The target is a DUF7718 domain-containing protein from Micromonosporaceae.

Target sequence: MGKRPGKPKVGELADMTIRPPEPEPYELPPPDECEEIEGWVGLSDEDELRTRFMLWQDRYMVDFAIMQLARASGRWIQVARIDTCHRHVHRHQLSRDSPEDEHGTVYPLEAIPADGGWEVVDRWYDESLTLMQNEWQTYLGRWNGDRP

Starting minibinder: GKRKFRRVVTDLGEEPRNQPPVAAADGDLRVVATPGRVVISIAIDADSEEDVEADVTRRVERLIKKLGLKKKARRLGLIALRFLLRLIRVFFR

The predicted pose of the binder on its target:
């Protein structure tokens, strides 16, 4: 019961609807081959970007998260982030009114392909820093309930 | 407004055992290292007109040499510098 029937002969397969094979998903290298790097840069006295990423073979950035943090009520609170979870580059807009929702509103930016995905990740790291440098005050306003 | 400094930090590696760090500084630039971890931090005037990348590169490499870091920590320090410069390039043209 537990095994599929054998493959049909070639002629029989040609009579069926053929779908292309699904591409393999983007996979991270083994964690013990990677180094984790953290960084941060101040945006203001009460605002910072904090980065975390994985470096494979001292060269390839294969995964990252960049978090916008703001000081509110004596604590550092996440306002927004861009990350590469789930094989996509996503932006997350958080809200003061939903502190338990760690995902917020999700904006897909780009899928990460299985082949050459590190190039997409590396490019988006720099693009995400630039985007967040330019837009952090807008994202803070949205977190706080303002409308642009 | 007041003069604005922004701190930029990279932190690379993890040492499973507590080991005493070594540290060196050059003004607002500081390098702290153990055999398995390097942290580089600097405070940069947001209005600087200097070539910040070249200046930071030279100063960090000098501190790494001054500290006499062993092969692994020296490697981590140079990698940390590379990524410090990527932050600087975006925020301190």
């Amino acid at each position: 019961m537990g095994k599929r029937p054998g493959k049909p002969k070639v002629g029989e397969l040609a009579d069926m609807t053929i779908r292309p094979p699904e591409p393999e998903p983007y996979e991270l290298p083994p964690p013990d081959e990677c180094e984790e790097i953290e960084g941060w840069v101040g945006l203001s006295d009460e605002d910072e970007l904090r980065t975390r990423f994985m470096l494979w073979q001292d060269r390839y950035m294969v995964d990252f998260a960049i978090m916008q943090l703001a000081r509110a009520s004596g604590r550092w609170i996440q306002v927004a982030r861009i990350d590469t979870c789930h094989r996509h580059v996503h932006r997350h807009q958080l809200s003061r009114d939903s502190p338990e929702d760690e995902h917020g509103t999700v904006y897909p930016l780009e899928a990460i392909p299985a082949d050459g995905g590190w190039e997409v990740v590396d490019r988006w790291y720099d693009e995400s820093l630039t985007l967040m440098q330019n837009e952090w005050q807008t994202y803070l306003g949205r977190w706080n309930g303002d409308r642009p | 407004g007041k003069r604005k400094f922004r701190r930029v930090v990279t932190d690379l590696g993890e040492e499973p055992r507590n080991q005493p760090p070594v540290a060196a500084a050059d003004g607002d630039l500081r390098v702290v290292a153990t055999p398995g971890r390097v942290v580089i931090s600097i405070a940069i005037d947001a209005d600087s007109e200097e070539d910040v990348e070249a200046d930071v590169t030279r100063r960090v490499e000098r501190l790494i040499k001054k500290l006499g870091l062993k092969k692994k920590a020296r490697r981590l320090g140079l990698i940390a510098l590379r990524f410090l410069l990527r932050l600087i390039r975006v925020f301190f043209r």

All structures and binding outcomes here are computed, not measured.

## Trial 1

R75V, I79M and R86Y alter the binder's second helix. Arg75 and Ile79 touch target Asp58, the arginine through a salt bridge, while Arg86 pairs with target Asp122 and Asp126. Computed binding drops sharply, and no reliable pose emerges. Losing charge pairing may contribute, but the substitutions cannot be judged separately.

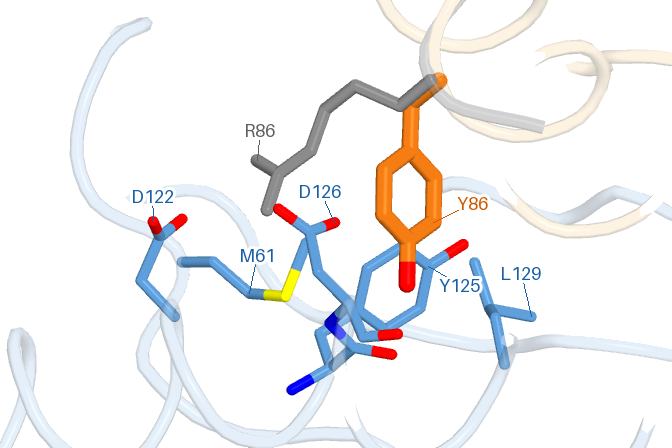
R86Y overlaid on the earlier pose, with the old side chain gray, the new one orange and target residues, including Asp122 and Asp126, blue. These views use one predicted model apiece and draw its polar contacts as dashes; only those that persist from model to model count as bonds in the text.

## Trial 2

D11H and L12Y accompany R86F, which removes the salt bridges to target Asp122 and Asp126. Asp11, on the binder's first strand, shares a backbone hydrogen bond with target Glu38 despite their like charges, and binder loop residue Leu12 touches target Ile37. The variant comes out far behind in the prediction. Its placement is too uncertain to show why.

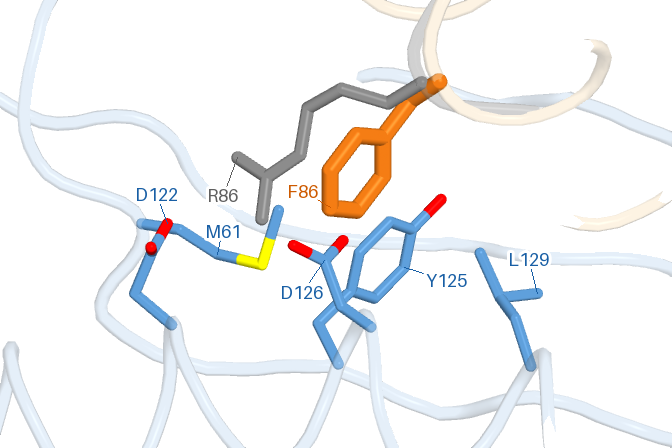
R86F overlaid on the earlier pose, near target Asp122, Tyr125 and Asp126.

## Trial 3

D11T and R86L change the binder residues facing target Glu38, Asp122 and Asp126. F91Y adds a hydroxyl to a second-helix ring lying against target Val41, Leu43, Leu49, Leu129 and Gln133. Computed binding falls steeply, with no dependable pose. A hydroxyl may suit that largely hydrophobic patch poorly, though its effect is not isolated.

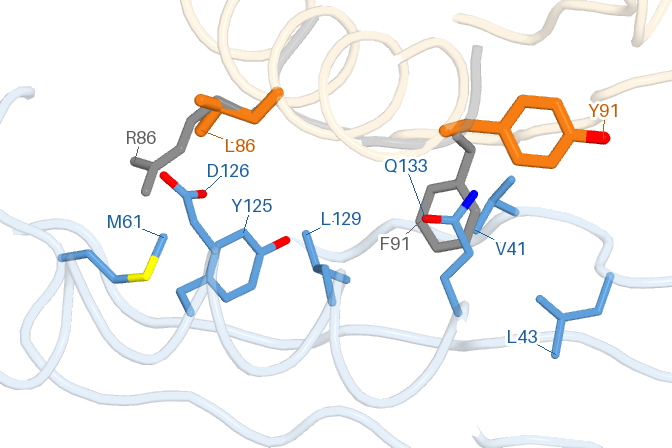
R86L and F91Y overlaid on the earlier pose, near target Val41, Leu43, Asp126 and Leu129.

## Trial 4

V8I, L12N and R86H replace binder residues touching target Val41, Ile37 and the Asp122/Asp126 pair, respectively. The prediction puts this variant far behind the starting design. It has no trustworthy pose, so the loss cannot be assigned to the histidine or to either other substitution.

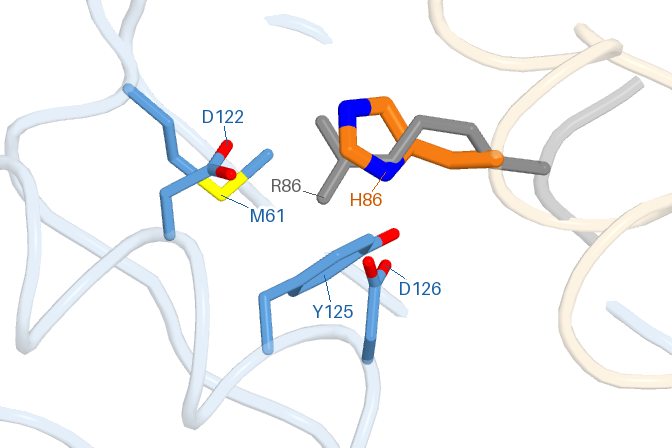
R86H with target Met61, Asp122, Tyr125 and Asp126.

## Trial 5

V90K changes a second-helix valine that rests against target Leu129 and Gln133. Computed binding goes down a long way. The new contacts are uncertain, but a long, charged lysine probably fits badly where a compact hydrophobic group meets leucine.

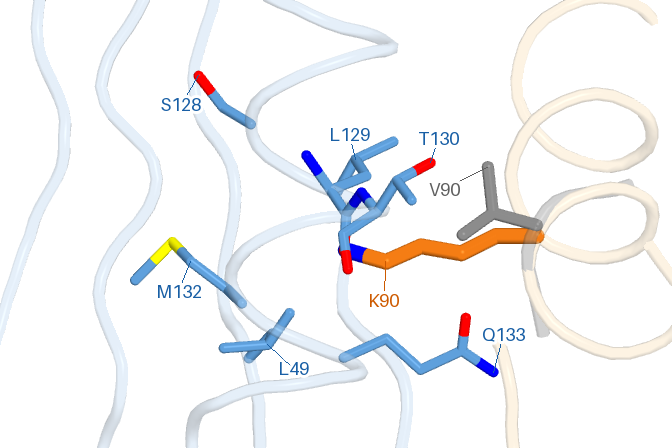
V90K overlaid on the earlier pose, near target Leu129 and Gln133.

## Trial 6

S41D places an acid on the binder's fourth strand, where serine makes no consistent target contact. Computed binding goes up, making this the best design so far. Binder Asp41 has no consistent contact either, but the pose shifts. On the first strand, Arg3 now meets target Val41 and Gly42, Lys4 touches target Trp40, and Arg6 pairs with that tryptophan's backbone. Binder residues 6 to 8 give up their contacts with target Val41 and Gly42. The benefit seems indirect, perhaps arising from this new strand alignment.

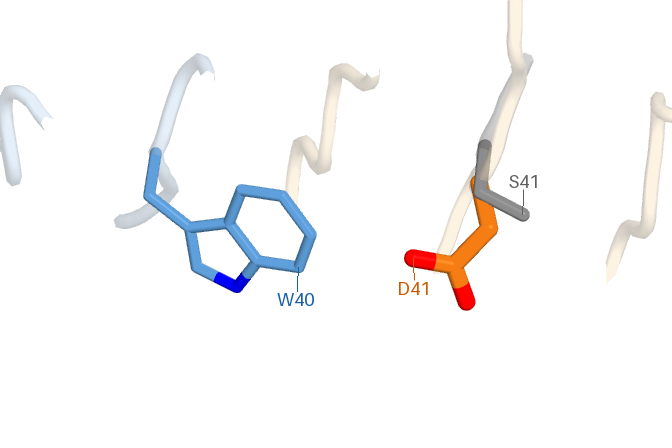
S41D with target Trp40.

## Trial 7

With S41D carried forward, L87F enlarges a second-helix residue touching target Val41 and Leu129. The result is far behind in the prediction. Phenylalanine additionally reaches target Trp40, Leu49 and Thr51, but the pose moves, and binder Arg3 and Lys4 lose their recently gained contacts. The ring's bulk may displace the strand.

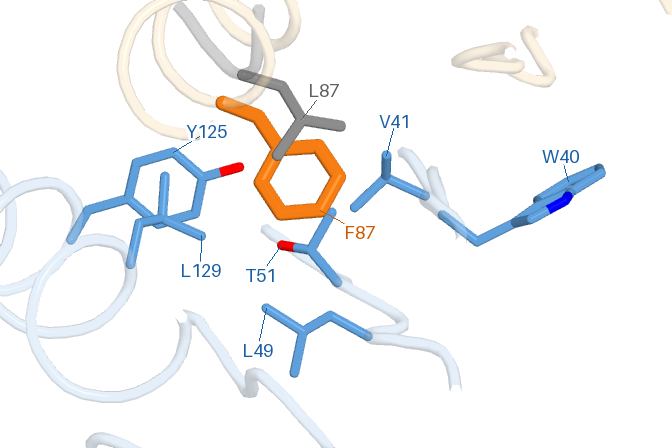
L87F among target Trp40, Val41, Leu49, Thr51 and Leu129.

## Trial 8

D41M changes the binder's noncontacting aspartate, R82P replaces an arginine that hydrogen-bonds to the backbone of target Asp58, and F91Q removes a ring touching target Val41, Leu43 and Gln133. Computed binding goes down heavily, leaving no credible pose. Proline could disrupt the helix, glutamine could weaken hydrophobic packing, and methionine could undo the benefit of S41D.

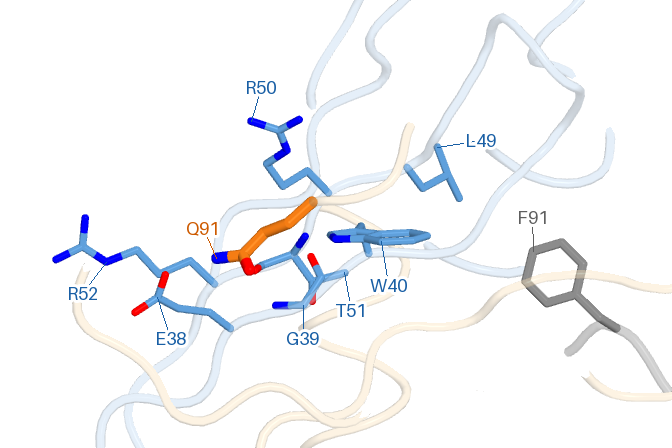
F91Q overlaid on the earlier pose, with target Trp40, Leu49 and Thr51.

## Trial 9

R6N, R7H and D11P all lie on the binder's first strand. Arg6 pairs with target Trp40, Arg7 touches target Ile37 and hydrogen-bonds to Glu38, Thr51 and Tyr125, and Asp11 sits near target Glu35. The variant comes out behind in the prediction. Asn6 preserves the old contacts, but His7 lacks the bonds to target Thr51 and Tyr125, and Pro11 only grazes target Cys34 and Glu35. Proline, a poor strand former, is one possible cause.

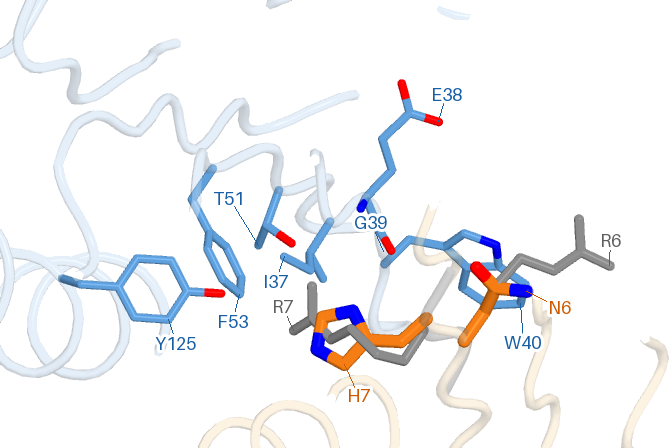
R7H and R6N beside target Ile37, Glu38, Gly39 and Trp40.

## Trial 10

T10D alters a strand residue paired with the backbone of target Glu36, R17K a loop residue without lasting contact, and V90A the valine against target Leu129 and Gln133. A large fall in computed binding follows. Binder Asp10 keeps the backbone bond but brings negative charge near target Glu36 and Glu38, while Ala90 no longer reaches target Gln133. Repulsion and reduced packing may both contribute.

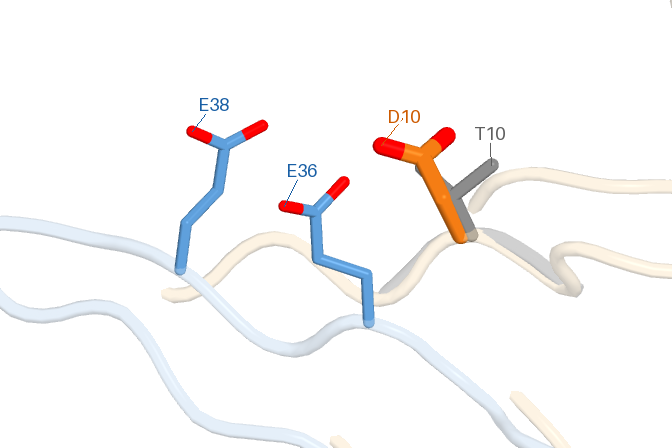
T10D beside target Glu36 and Glu38.

## Trial 11

R6K keeps the positive charge of a binder residue that lies against target Trp40 and pairs with its backbone. The prediction leaves it far behind the best design so far. Lys6 merely brushes target Gly42 and Leu43, and binder Val9 pairs with target Trp40, as in the starting design. Lysine apparently favors the older alignment. Asparagine retains the newer one in trial 9, so charge alone does not explain this.

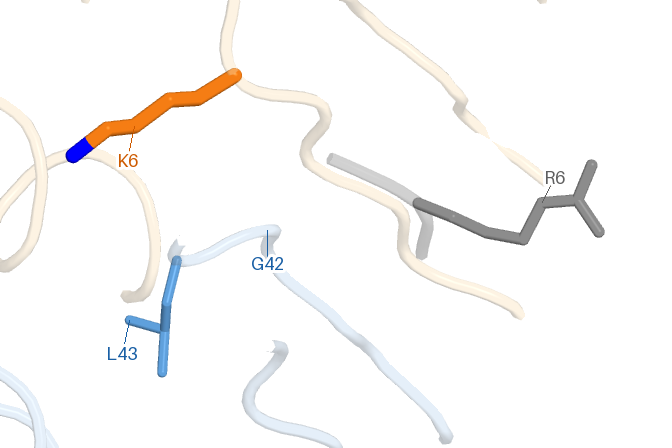
R6K near target Gly42 and Leu43, with the old binder overlaid on the new pose.

## Trial 12

I79W puts tryptophan in place of a second-helix isoleucine touching target Glu35 and Leu55. Computed binding plunges, and the binder cannot be placed reliably. The indole ring is plausibly too large for this site.

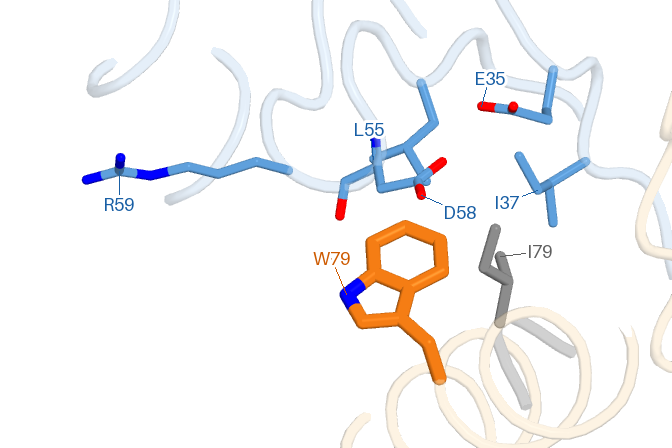
I79W overlaid on the earlier pose, near target Glu35, Ile37 and Leu55.

## Trial 13

R7I replaces the binder arginine that touches target Ile37 and hydrogen-bonds to Glu38, Thr51 and Tyr125. E49D and F92I change loop residues lacking stable target contacts. This variant comes out ahead in the prediction, and all three substitutions are carried forward. Ile7 only skims the target, and the loop positions still make no lasting contact. Elsewhere, binder Val8 gains packing with target Trp40, and binder Ile79 and Phe83 with target Ile37, while some other contacts lapse. A smaller residue 7 may let the helix settle differently, but no substitution can take individual credit.

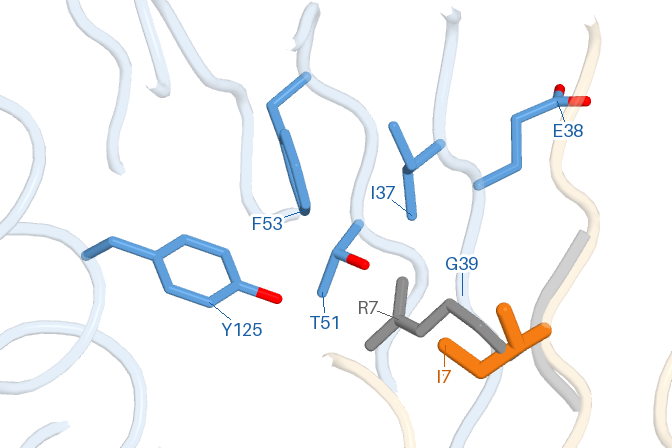
R7I beside target Ile37, Glu38 and Gly39.

## Trial 14

F5H changes a strand ring touching target Val41. On the helix, R75K alters the salt-bridge partner of target Glu35 and Asp58, and R82E replaces a hydrogen-bond donor to the latter's backbone. Computed binding goes down. His5 keeps its contact, but Lys75 pairs only with target Asp58, and Glu82 has no steady partner. Poorer complementarity to this acidic patch is a likely contributor.

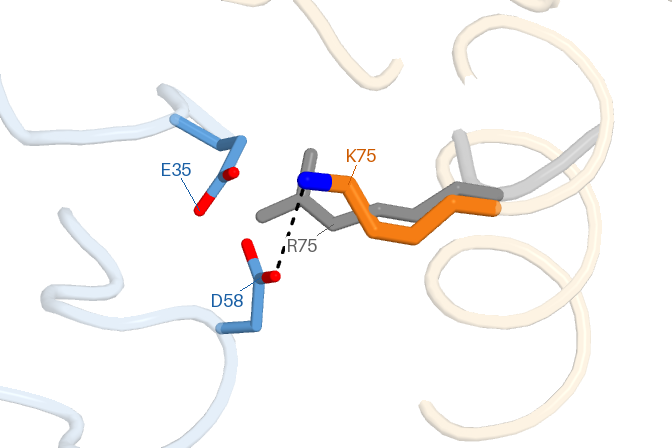
R75K with target Glu35 and Asp58.

## Trial 15

R3E, T10Y and F91E come together. Binder Arg3 contacts target Val41 and Gly42, Thr10 pairs with target Glu36, and Phe91 covers the patch around target Leu43 and Leu49. The combination lands far behind in the prediction. Tyr10 adds packing against target Glu36 and Glu38, but Glu3 disengages and Glu91 retains only target Val41. Putting an acid on a hydrophobic surface probably accounts for part of the loss.

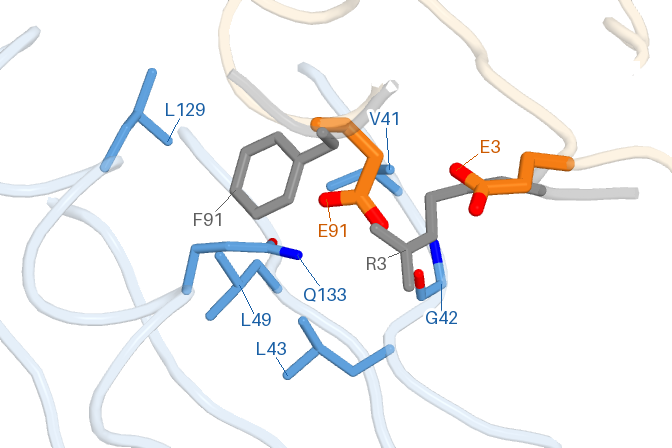
F91E and R3E with target Val41, Gly42, Leu43 and Leu49.

## Trial 16

R86H, this time alone, removes the binder's salt bridges to target Asp122 and Asp126. Computed binding is essentially unchanged, and the substitution is not kept. Histidine lies against target Tyr125, Asp126 and Leu129 and hydrogen-bonds to Asp126, which may compensate. The losses in trials 1 to 4 therefore do not establish that arginine is required here.

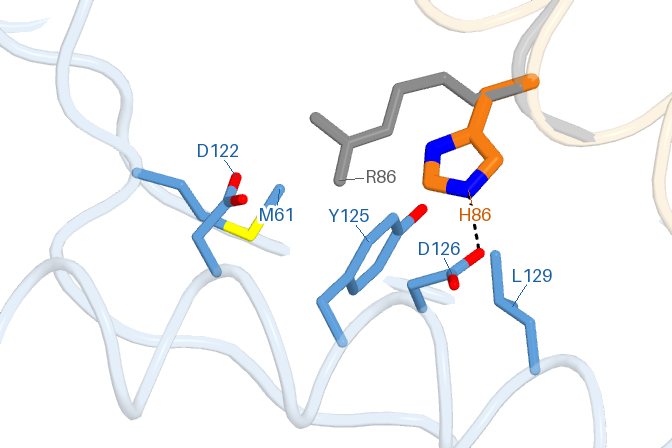
R86H among target Asp122, Tyr125, Asp126 and Leu129.

## The final design

The overall best design comes from trial 13. It carries R7I, S41D, E49D and F92I, has a confidently modelled interface, and is far ahead of the start in the prediction.

Final sequence: GKRKFRIVVTDLGEEPRNQPPVAAADGDLRVVATPGRVVIDIAIDADSDEDVEADVTRRVERLIKKLGLKKKARRLGLIALRFLLRLIRVFIR

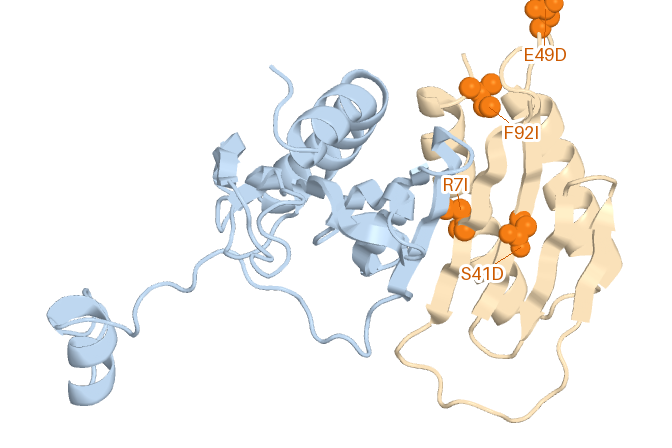
The final complex, with the target pale blue, the binder pale orange and side chains that differ from the start as orange spheres.

## What this target wants

The predictions favor a binder strand paired along the target's strand, with the backbones of binder Lys4, Arg6, Val8 and Thr10 meeting target Gly42, Trp40, Glu38 and Glu36. Binder Asp41 appears to support this alignment indirectly, and position 6 prefers arginine to lysine.

On the binder's helix, they favor hydrophobic side chains of matched size: Ile79 and Phe83 against target Ile37 and Leu55, and Leu87, Val90 and Phe91 over the patch around target Val41 and Leu129. Binder Arg75 and Arg82 suit the acidic region around target Asp58, while position 86 accepts arginine or histidine in the final design.

The clearest things to avoid in the binder are bulky aromatics at 79 and 87 and lysine at 6 and 90. Acids at 3, 10 and 82, polar residues at 91, and prolines in the contacting strand or helix also look unfavorable in the predictions, though that evidence comes only from combined substitutions.